# A nanobody against a DUF6634 family protein from Rhodopseudomonas palustris

The surface this nanobody covers on its target, a DUF6634 family protein from Rhodopseudomonas palustris, takes in an N-terminal helix, several strands and the loops beside them. All structures and binding outcomes here are computed, and none has experimental support.

Target sequence (possibly one domain of the protein): MDLEARIIAASEECDLIRASGGPDDALLADAPTLDPYEFEQISAFRIFRGIVRGHPQLHDGDQISTTLVIAVDPHLRWARTLTGWYRLRHPK

Starting nanobody: QVQLVESGGGLVQAGGSLRLSCAASRRDFEDYTIAWFRQAPGKEREFVAKIRWIDGSTTYGDSVKGRFTISRDNAEYLVYLQMDSLKPEDTAVYYCAAAPAETISIRADRYVYWGQGTQVTVSS

Co-folded model of the target and the binder:
């Protein structure tokens, strides 16, 4: 699946979830946290940088840069990136 | 699982150039950061360069910055390491490795998939 198709699919998923009031606790329960986090613009893309915990493939306590941010909770409790969901804790 | 295969190693004179290639299946690179590491005899693996496939962002080790260039070919699903101004100290086995795209660490133990390596020998 090419990048454009992945962005469209993630955006459509986010539109459906927003229409139902946002991701529920069950969806977010397995999402890793970013704590602290910060927003960053890299070229044409927005991403988060932060310390991750609870990601199935990353090491707890590592600093990471997410993939493209698709959607962010207006209350900054969660974000959806191209590769998955994050719970947002404390901003840096 | 990601399968990685390096090619392009060989013998080259100091001051010369060489290009290494790393191949994977088409869909294996999109979710990954791809890096080159090298290991000289009796030494630990050393970070050389990395590229995040999805956005093309790059990072270089201090010892190679300005001399080596990492790049990608989206159509062929290849990552290249262009090595210019080669020195005898660049002699090593060069490994292609992959980690999740979110990885910014240059530590070898953060990389999940590894190729078999390709020998680069730089003679005086």
């Amino acid at each position: 699946m090419d990048l454009e198709a992945r962005i469209i699919a993630a955006s459509e998923e986010c539109d459906l979830i927003r229409a139902s009031g946002g991701p529920d606790d069950a969806l977010l329960a397995d999402a890793p946290t970013l704590d602290p986090y910060e927003f960053e613009q890299i070229s044409a893309f927005r991403i988060f940088r932060g310390i991750v915990r609870g990601h199935p493939q990353l090491h707890d306590g590592d600093q990471i840069s997410t993939t493209l941010v698709i959607a962010v909770d207006p209350h900054l409790r969660w974000a959806r990136t191209l590769t998955g969901w994050y719970r947002l804790r404390h901003p840096k | 699982q990601v399968q990685l295969v390096e090619s392009g190693g060989g013998l080259v004179q100091a001051g010369g150039s060489l290009r290494l290639s790393c191949a994977a299946s088409r869909r294996d690179f999109e979710d990954y950061t791809i890096a080159w590491f090298r290991q000289a005899p009796g030494k630990e693996r050393e970070f050389v360069a990395k590229i995040r496939w999805i956005d093309g962002s790059t990072t270089y080790g201090d010892s190679v910055k300005g001399r080596f260039t990492i790049s990608r070919d989206n159509a062929e699903y290849l990552v290249y390491l262009q090595m210019d101004s080669l020195k005898p100290e660049d002699t090593a086995v060069y490994y292609c490795a992959a980690a999740p795209a979110e990885t910014i660490s240059i530590r070898a133990d953060r990389y999940v998939y590894w190729g078999q390596g390709t020998q680069v020998t730089v003679s005086s």

Numbering runs sequentially along each chain, without an antibody scheme. Replacements are always in the binder, and each candidate is built on and compared with the running best, initially the starting nanobody.

1. The first candidate is p.Glu30Gln + p.Glu102Asp + p.Arg110Ile. In CDR1, Glu30 grazes target Met1 and Arg6. In CDR3, Glu102 packs against target Leu58, Ile64, Ser65 and Thr66, pairs backbones with Ser65 and hydrogen-bonds to Thr83, while Arg110 rests on target His59 and salt-bridges to Asp62. The combination appears severely detrimental to predicted binding. No reliable pose emerges. Shortening one CDR3 anchor and uncharging another could both hurt, but the blame cannot be divided.

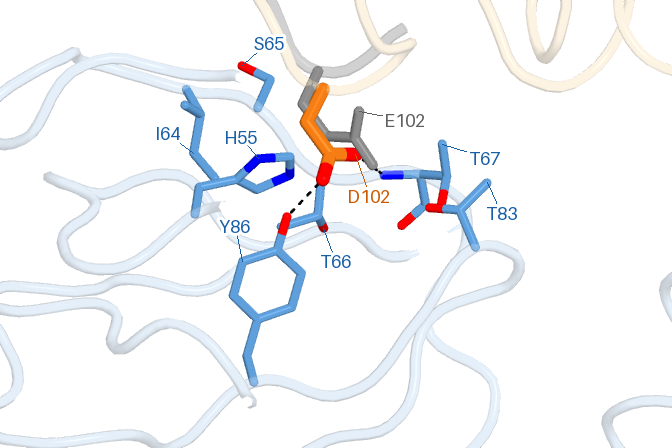
The p.Glu102Asp site near target Ser65, Thr66 and Thr83, with the old side chain gray, the new one orange and target residues blue. Only one of the repeated predictions is pictured each time, with dashes for its possible hydrogen bonds; the discussion ignores those that don't recur across predictions.

2. Next, p.Arg110Lys alone alters the partner of target His59 and Asp62. Predicted affinity is compromised. The model again finds no convincing pose. Lysine keeps the charge, so arginine's reach and flat guanidinium group probably matter too.

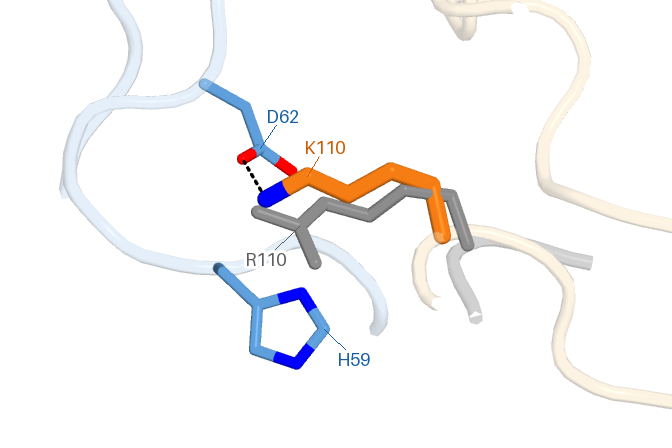
The p.Arg110Lys site with target His59 and Asp62.

3. This candidate combines p.Phe29Leu + p.Asp31Leu + p.Ile104Thr. Phe29 has no stable target contact, Asp31 salt-bridges to target Arg6, and Ile104 in CDR3 lies along target Gln63, Ile64 and Ser65. The modelled hold on the target is stronger, and this becomes the running best. Leu29 also makes no lasting contact, Leu31 packs on Arg6, and Thr104 hydrogen-bonds to the Gln63 backbone while still touching Ile64 and Ser65. Binder Pro100 loses target Gln57. No single replacement can take the credit from this comparison.

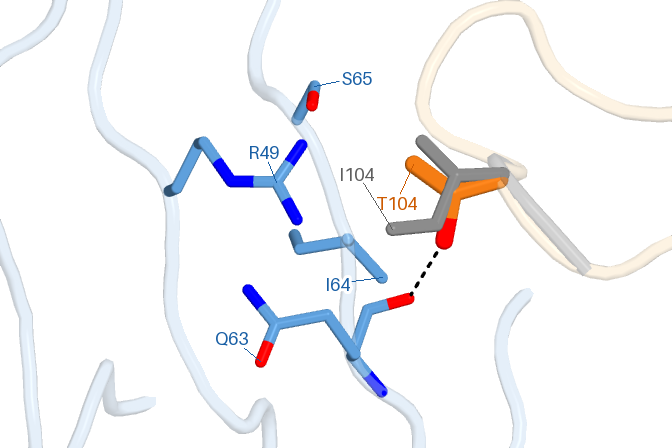
The p.Ile104Thr site with target Gln63, Ile64 and Ser65.

4. Now comes p.Glu30Val + p.Asp55Ile + p.Glu102Trp. Glu30 here salt-bridges to target Arg6, Asp55 in CDR2 brushes target Ile42, and Glu102 lies against the strand carrying target Ser65. Together they are predicted to make the nanobody bind far worse. There is no trustworthy pose. Tryptophan may fit poorly in the glutamate's place, though the other replacements could contribute.

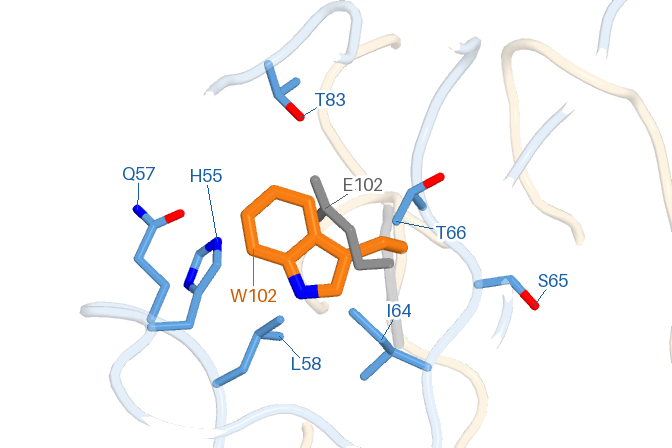
The p.Glu102Trp site, laid onto the earlier design's pose, with target Leu58, Ile64, Ser65 and Thr83.

5. With p.Glu30Tyr, only the glutamate that packs and pairs with target Arg6 changes. In its presence, computed binding appears enhanced, and it joins the running best. Tyr30 spreads over target Asp2, Leu3, Arg6 and Leu82 and hydrogen-bonds to the Met1 backbone, while binder Asp55 gains contact with target Phe45. Broad coverage of the helix's start seems worth more than the salt bridge.

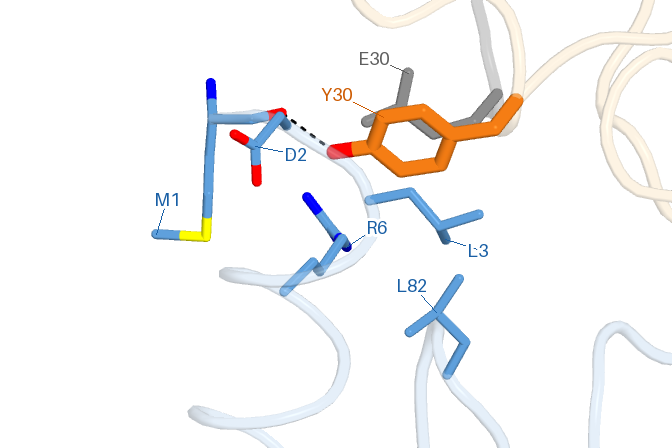
The p.Glu30Tyr site with target Met1, Asp2, Leu3, Arg6 and Leu82.

6. We then try p.Asp55Tyr, where the aspartate leans on target Phe45. Binding rises in the model, and this replacement is also carried forward. Tyr55 packs on target Ile42, Phe45 and Ile47 and hydrogen-bonds to the Thr66 backbone. A large ring with a polar tip plausibly suits these hydrophobic strand residues better than a small carboxylate.

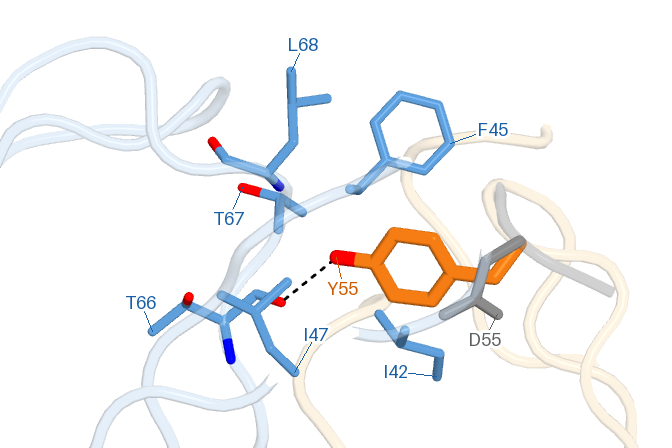
The p.Asp55Tyr site with target Ile42, Phe45, Ile47 and Thr66.

7. In p.Tyr30Met, the ring covering target Met1, Asp2, Leu3, Arg6 and Leu82 gives way to a flexible chain. This appears detrimental to predicted binding. Met30 keeps Asp2, Leu3 and Arg6 but loses Leu82 and Met1, hydrogen bond included. Hydrophobicity alone seems insufficient here.

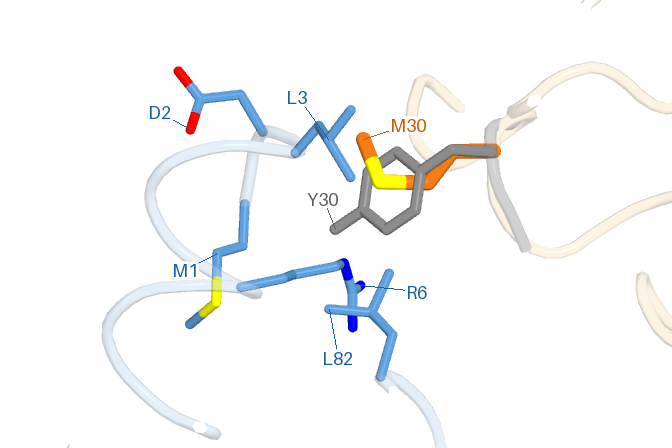
The p.Tyr30Met site with target Met1, Asp2, Leu3, Arg6 and Leu82.

8. The replacement p.Thr104Leu removes a threonine that bonds to the target's Gln63 backbone and touches Ile64 and Ser65. Predicted affinity is essentially unaltered, and the running best keeps Thr104. Leu104 packs on all three residues without the hydrogen bond. Either that bond adds little or the packing makes up for it.

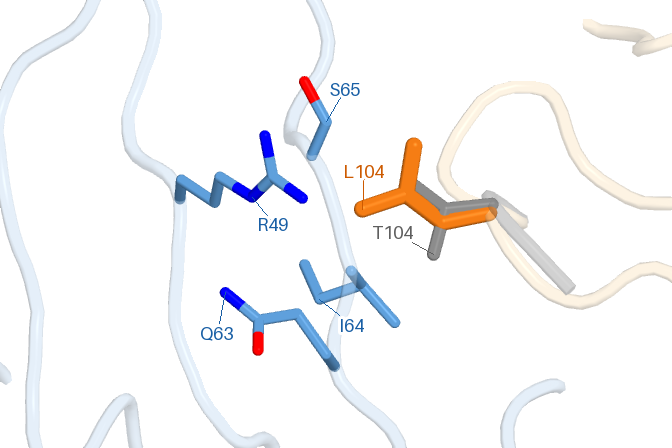
The p.Thr104Leu site with target Gln63, Ile64 and Ser65.

9. Consider p.Leu31Asp + p.Arg52Lys + p.Asp109Gly. Leu31 packs on target Arg6, while Arg52 in CDR2 and Asp109 in CDR3 only skim target Ser65 and His59, respectively. In this variant, the modelled hold is weaker. Asp31 salt-bridges to Arg6, Lys52 bonds to the Ser65 backbone, and Gly109 makes no stable contact. Meanwhile, binder Tyr30 loses its Met1 hydrogen bond and its packing on Arg6 and Leu82, which may outweigh the new polar contacts.

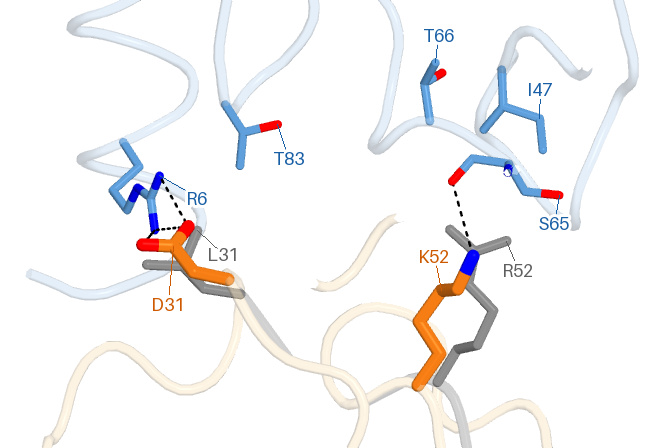
The p.Arg52Lys and p.Leu31Asp sites with target Arg6, Ser65 and Thr66.

10. Another combination is p.Tyr30Glu + p.Arg52Lys + p.Ser105Asn. Tyr30 covers the target's N-terminus and Leu82, Arg52 grazes target Ser65, and Ser105 in CDR3 has no lasting contact. The prediction is that it binds worse. Glu30 holds only Arg6, through packing and a salt bridge, while Lys52 and Asn105 just brush target Ser65 and Asp62, respectively. Losing the tyrosine is the likely cause, since this reverses candidate 5.

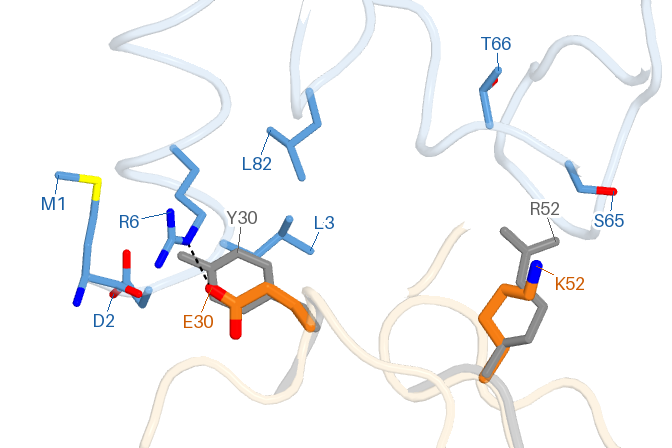
The p.Tyr30Glu and p.Arg52Lys sites with target Met1, Leu3, Arg6, Ser65 and Leu82.

11. On its own, p.Glu102His replaces the residue that packs on target Leu58 and Ile64 through Thr66 and bonds to Ser65 and Thr83. Computed binding appears greatly diminished. His102 retains Leu58, Ile64 and the backbone pairing with Ser65, but bonds to target Tyr86 instead of Thr83 and loses packing on Ser65 and Thr66. Binder Tyr55 also loses its bond to Thr66. The site seems to need glutamate's particular shape and hydrogen bonding.

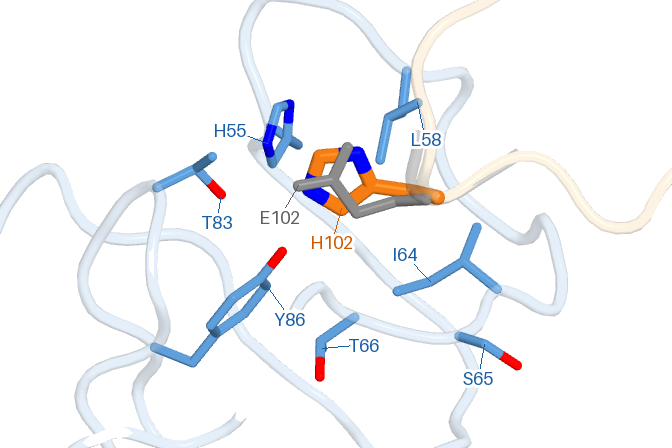
The p.Glu102His site with target Leu58, Ile64, Ser65, Thr83 and Tyr86.

12. We try p.Glu102Phe at the same position, where glutamate lies along the target strand and bonds to Thr83. Binding drops sharply in the model. No dependable pose remains to inspect, but a bulky ring without polar atoms presumably cannot stand in for the carboxylate.

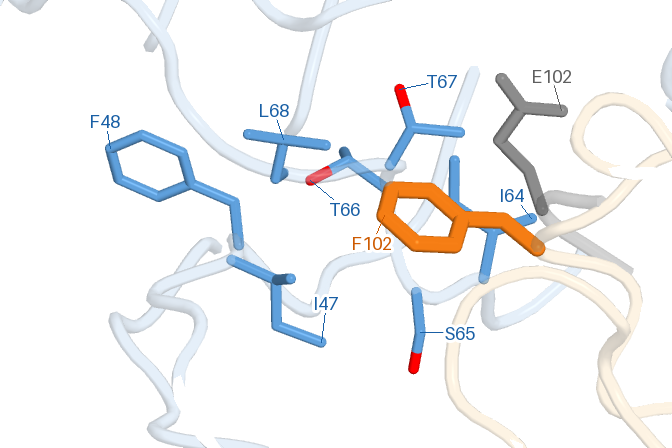
The p.Glu102Phe site, laid onto the earlier design's pose, with target Ile64, Ser65 and Thr66.

13. Next is p.Tyr55Phe + p.Glu102Ser + p.Asp109Asn. Tyr55 covers target Ile42, Phe45 and Ile47 and bonds to Thr66, Glu102 engages target Ser65, Thr83 and their neighbors, and Asp109 skims target His59. The set appears highly detrimental to predicted binding. The pose is unreliable. Losing Glu102 could be explanation enough, so we learn little about the tyrosine's hydroxyl.

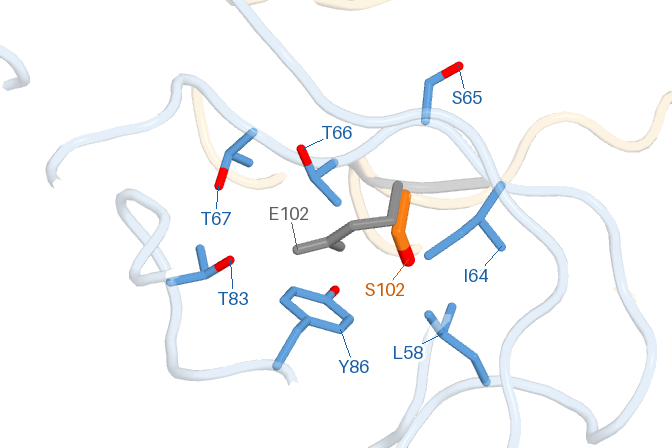
The p.Glu102Ser site, laid onto the earlier design's pose, with target Ile64, Ser65, Thr66 and Thr83.

14. With p.Tyr30Asp, a short acid replaces the ring spanning the target's N-terminus and Leu82. Predicted affinity is compromised. Asp30 salt-bridges to target Arg6, packs on Leu3 and bonds to its backbone, but leaves Met1, Asp2 and Leu82. Again, charge pairing seems a poor trade for coverage.

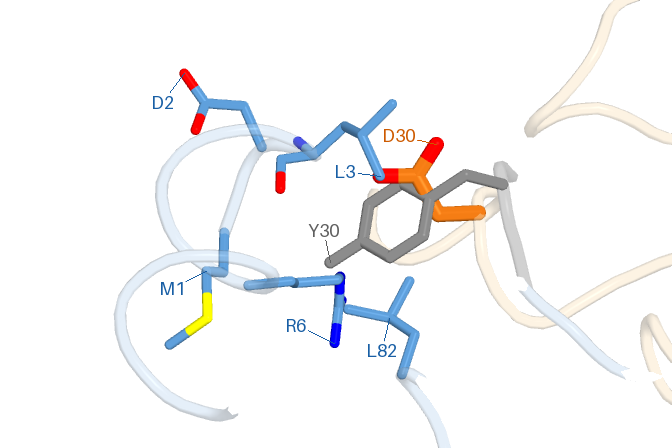
The p.Tyr30Asp site with target Met1, Asp2, Leu3, Arg6 and Leu82.

15. The single replacement p.Leu31Asp changes the leucine resting on target Arg6. The modelled hold is weaker. Asp31 forms the salt bridge and binder Pro100 regains target Gln57, but binder Tyr30 loses its Met1 bond and its packing on Arg6 and Leu82, as in candidate 9. Leucine probably helps by letting its neighbor seat properly.

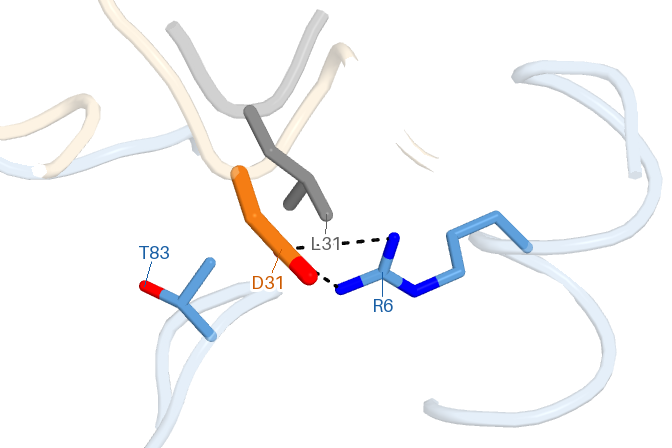
The p.Leu31Asp site with target Arg6 and Thr83.

16. In p.Tyr55His, the ring that covers target Ile42, Phe45 and Ile47 and bonds to the Thr66 backbone is exchanged for an imidazole. The nanobody is predicted to bind worse. His55 touches only Ile42, and is likely too short and polar to span this patch.

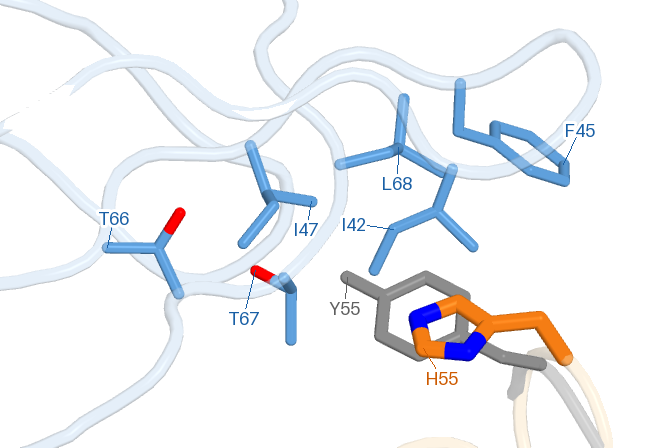
The p.Tyr55His site with target Ile42, Phe45, Ile47 and Thr66.

The best design overall is candidate 6, carrying p.Phe29Leu + p.Glu30Tyr + p.Asp31Leu + p.Asp55Tyr + p.Ile104Thr. It has a confidently modelled interface and is predicted to bind far better than the starting nanobody.

Its sequence: QVQLVESGGGLVQAGGSLRLSCAASRRDLYLYTIAWFRQAPGKEREFVAKIRWIYGSTTYGDSVKGRFTISRDNAEYLVYLQMDSLKPEDTAVYYCAAAPAETTSIRADRYVYWGQGTQVTVSS

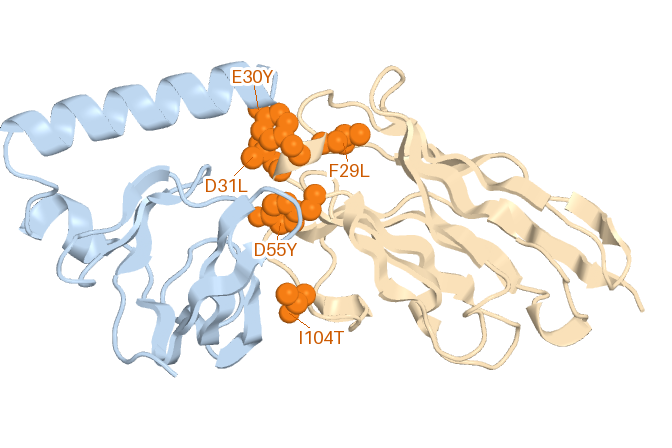
The whole final complex, with the target pale blue, the binder pale orange and side chains that differ from the start as orange spheres.

For this target, the predictions favor keeping two charged CDR3 anchors: Glu102 against target Ser65 and Thr83, and Arg110 against target His59 and Asp62. Every candidate that changes Glu102 fares far worse, and even lysine falls short at 110. Binder position 104 accepts threonine or leucine.

In CDR1 and CDR2, they favor broad packing with a hydrogen bond to the target backbone: Tyr30 over the target's N-terminus and Leu82, with Leu31 beside it, and Tyr55 over target Ile42, Phe45 and Ile47. Binder Ile54 and Pro100 add packing but are never varied. The predictions argue against methionine at 30, histidine or aspartate at 55, and acids at 30 or 31, however inviting a salt bridge to target Arg6 looks.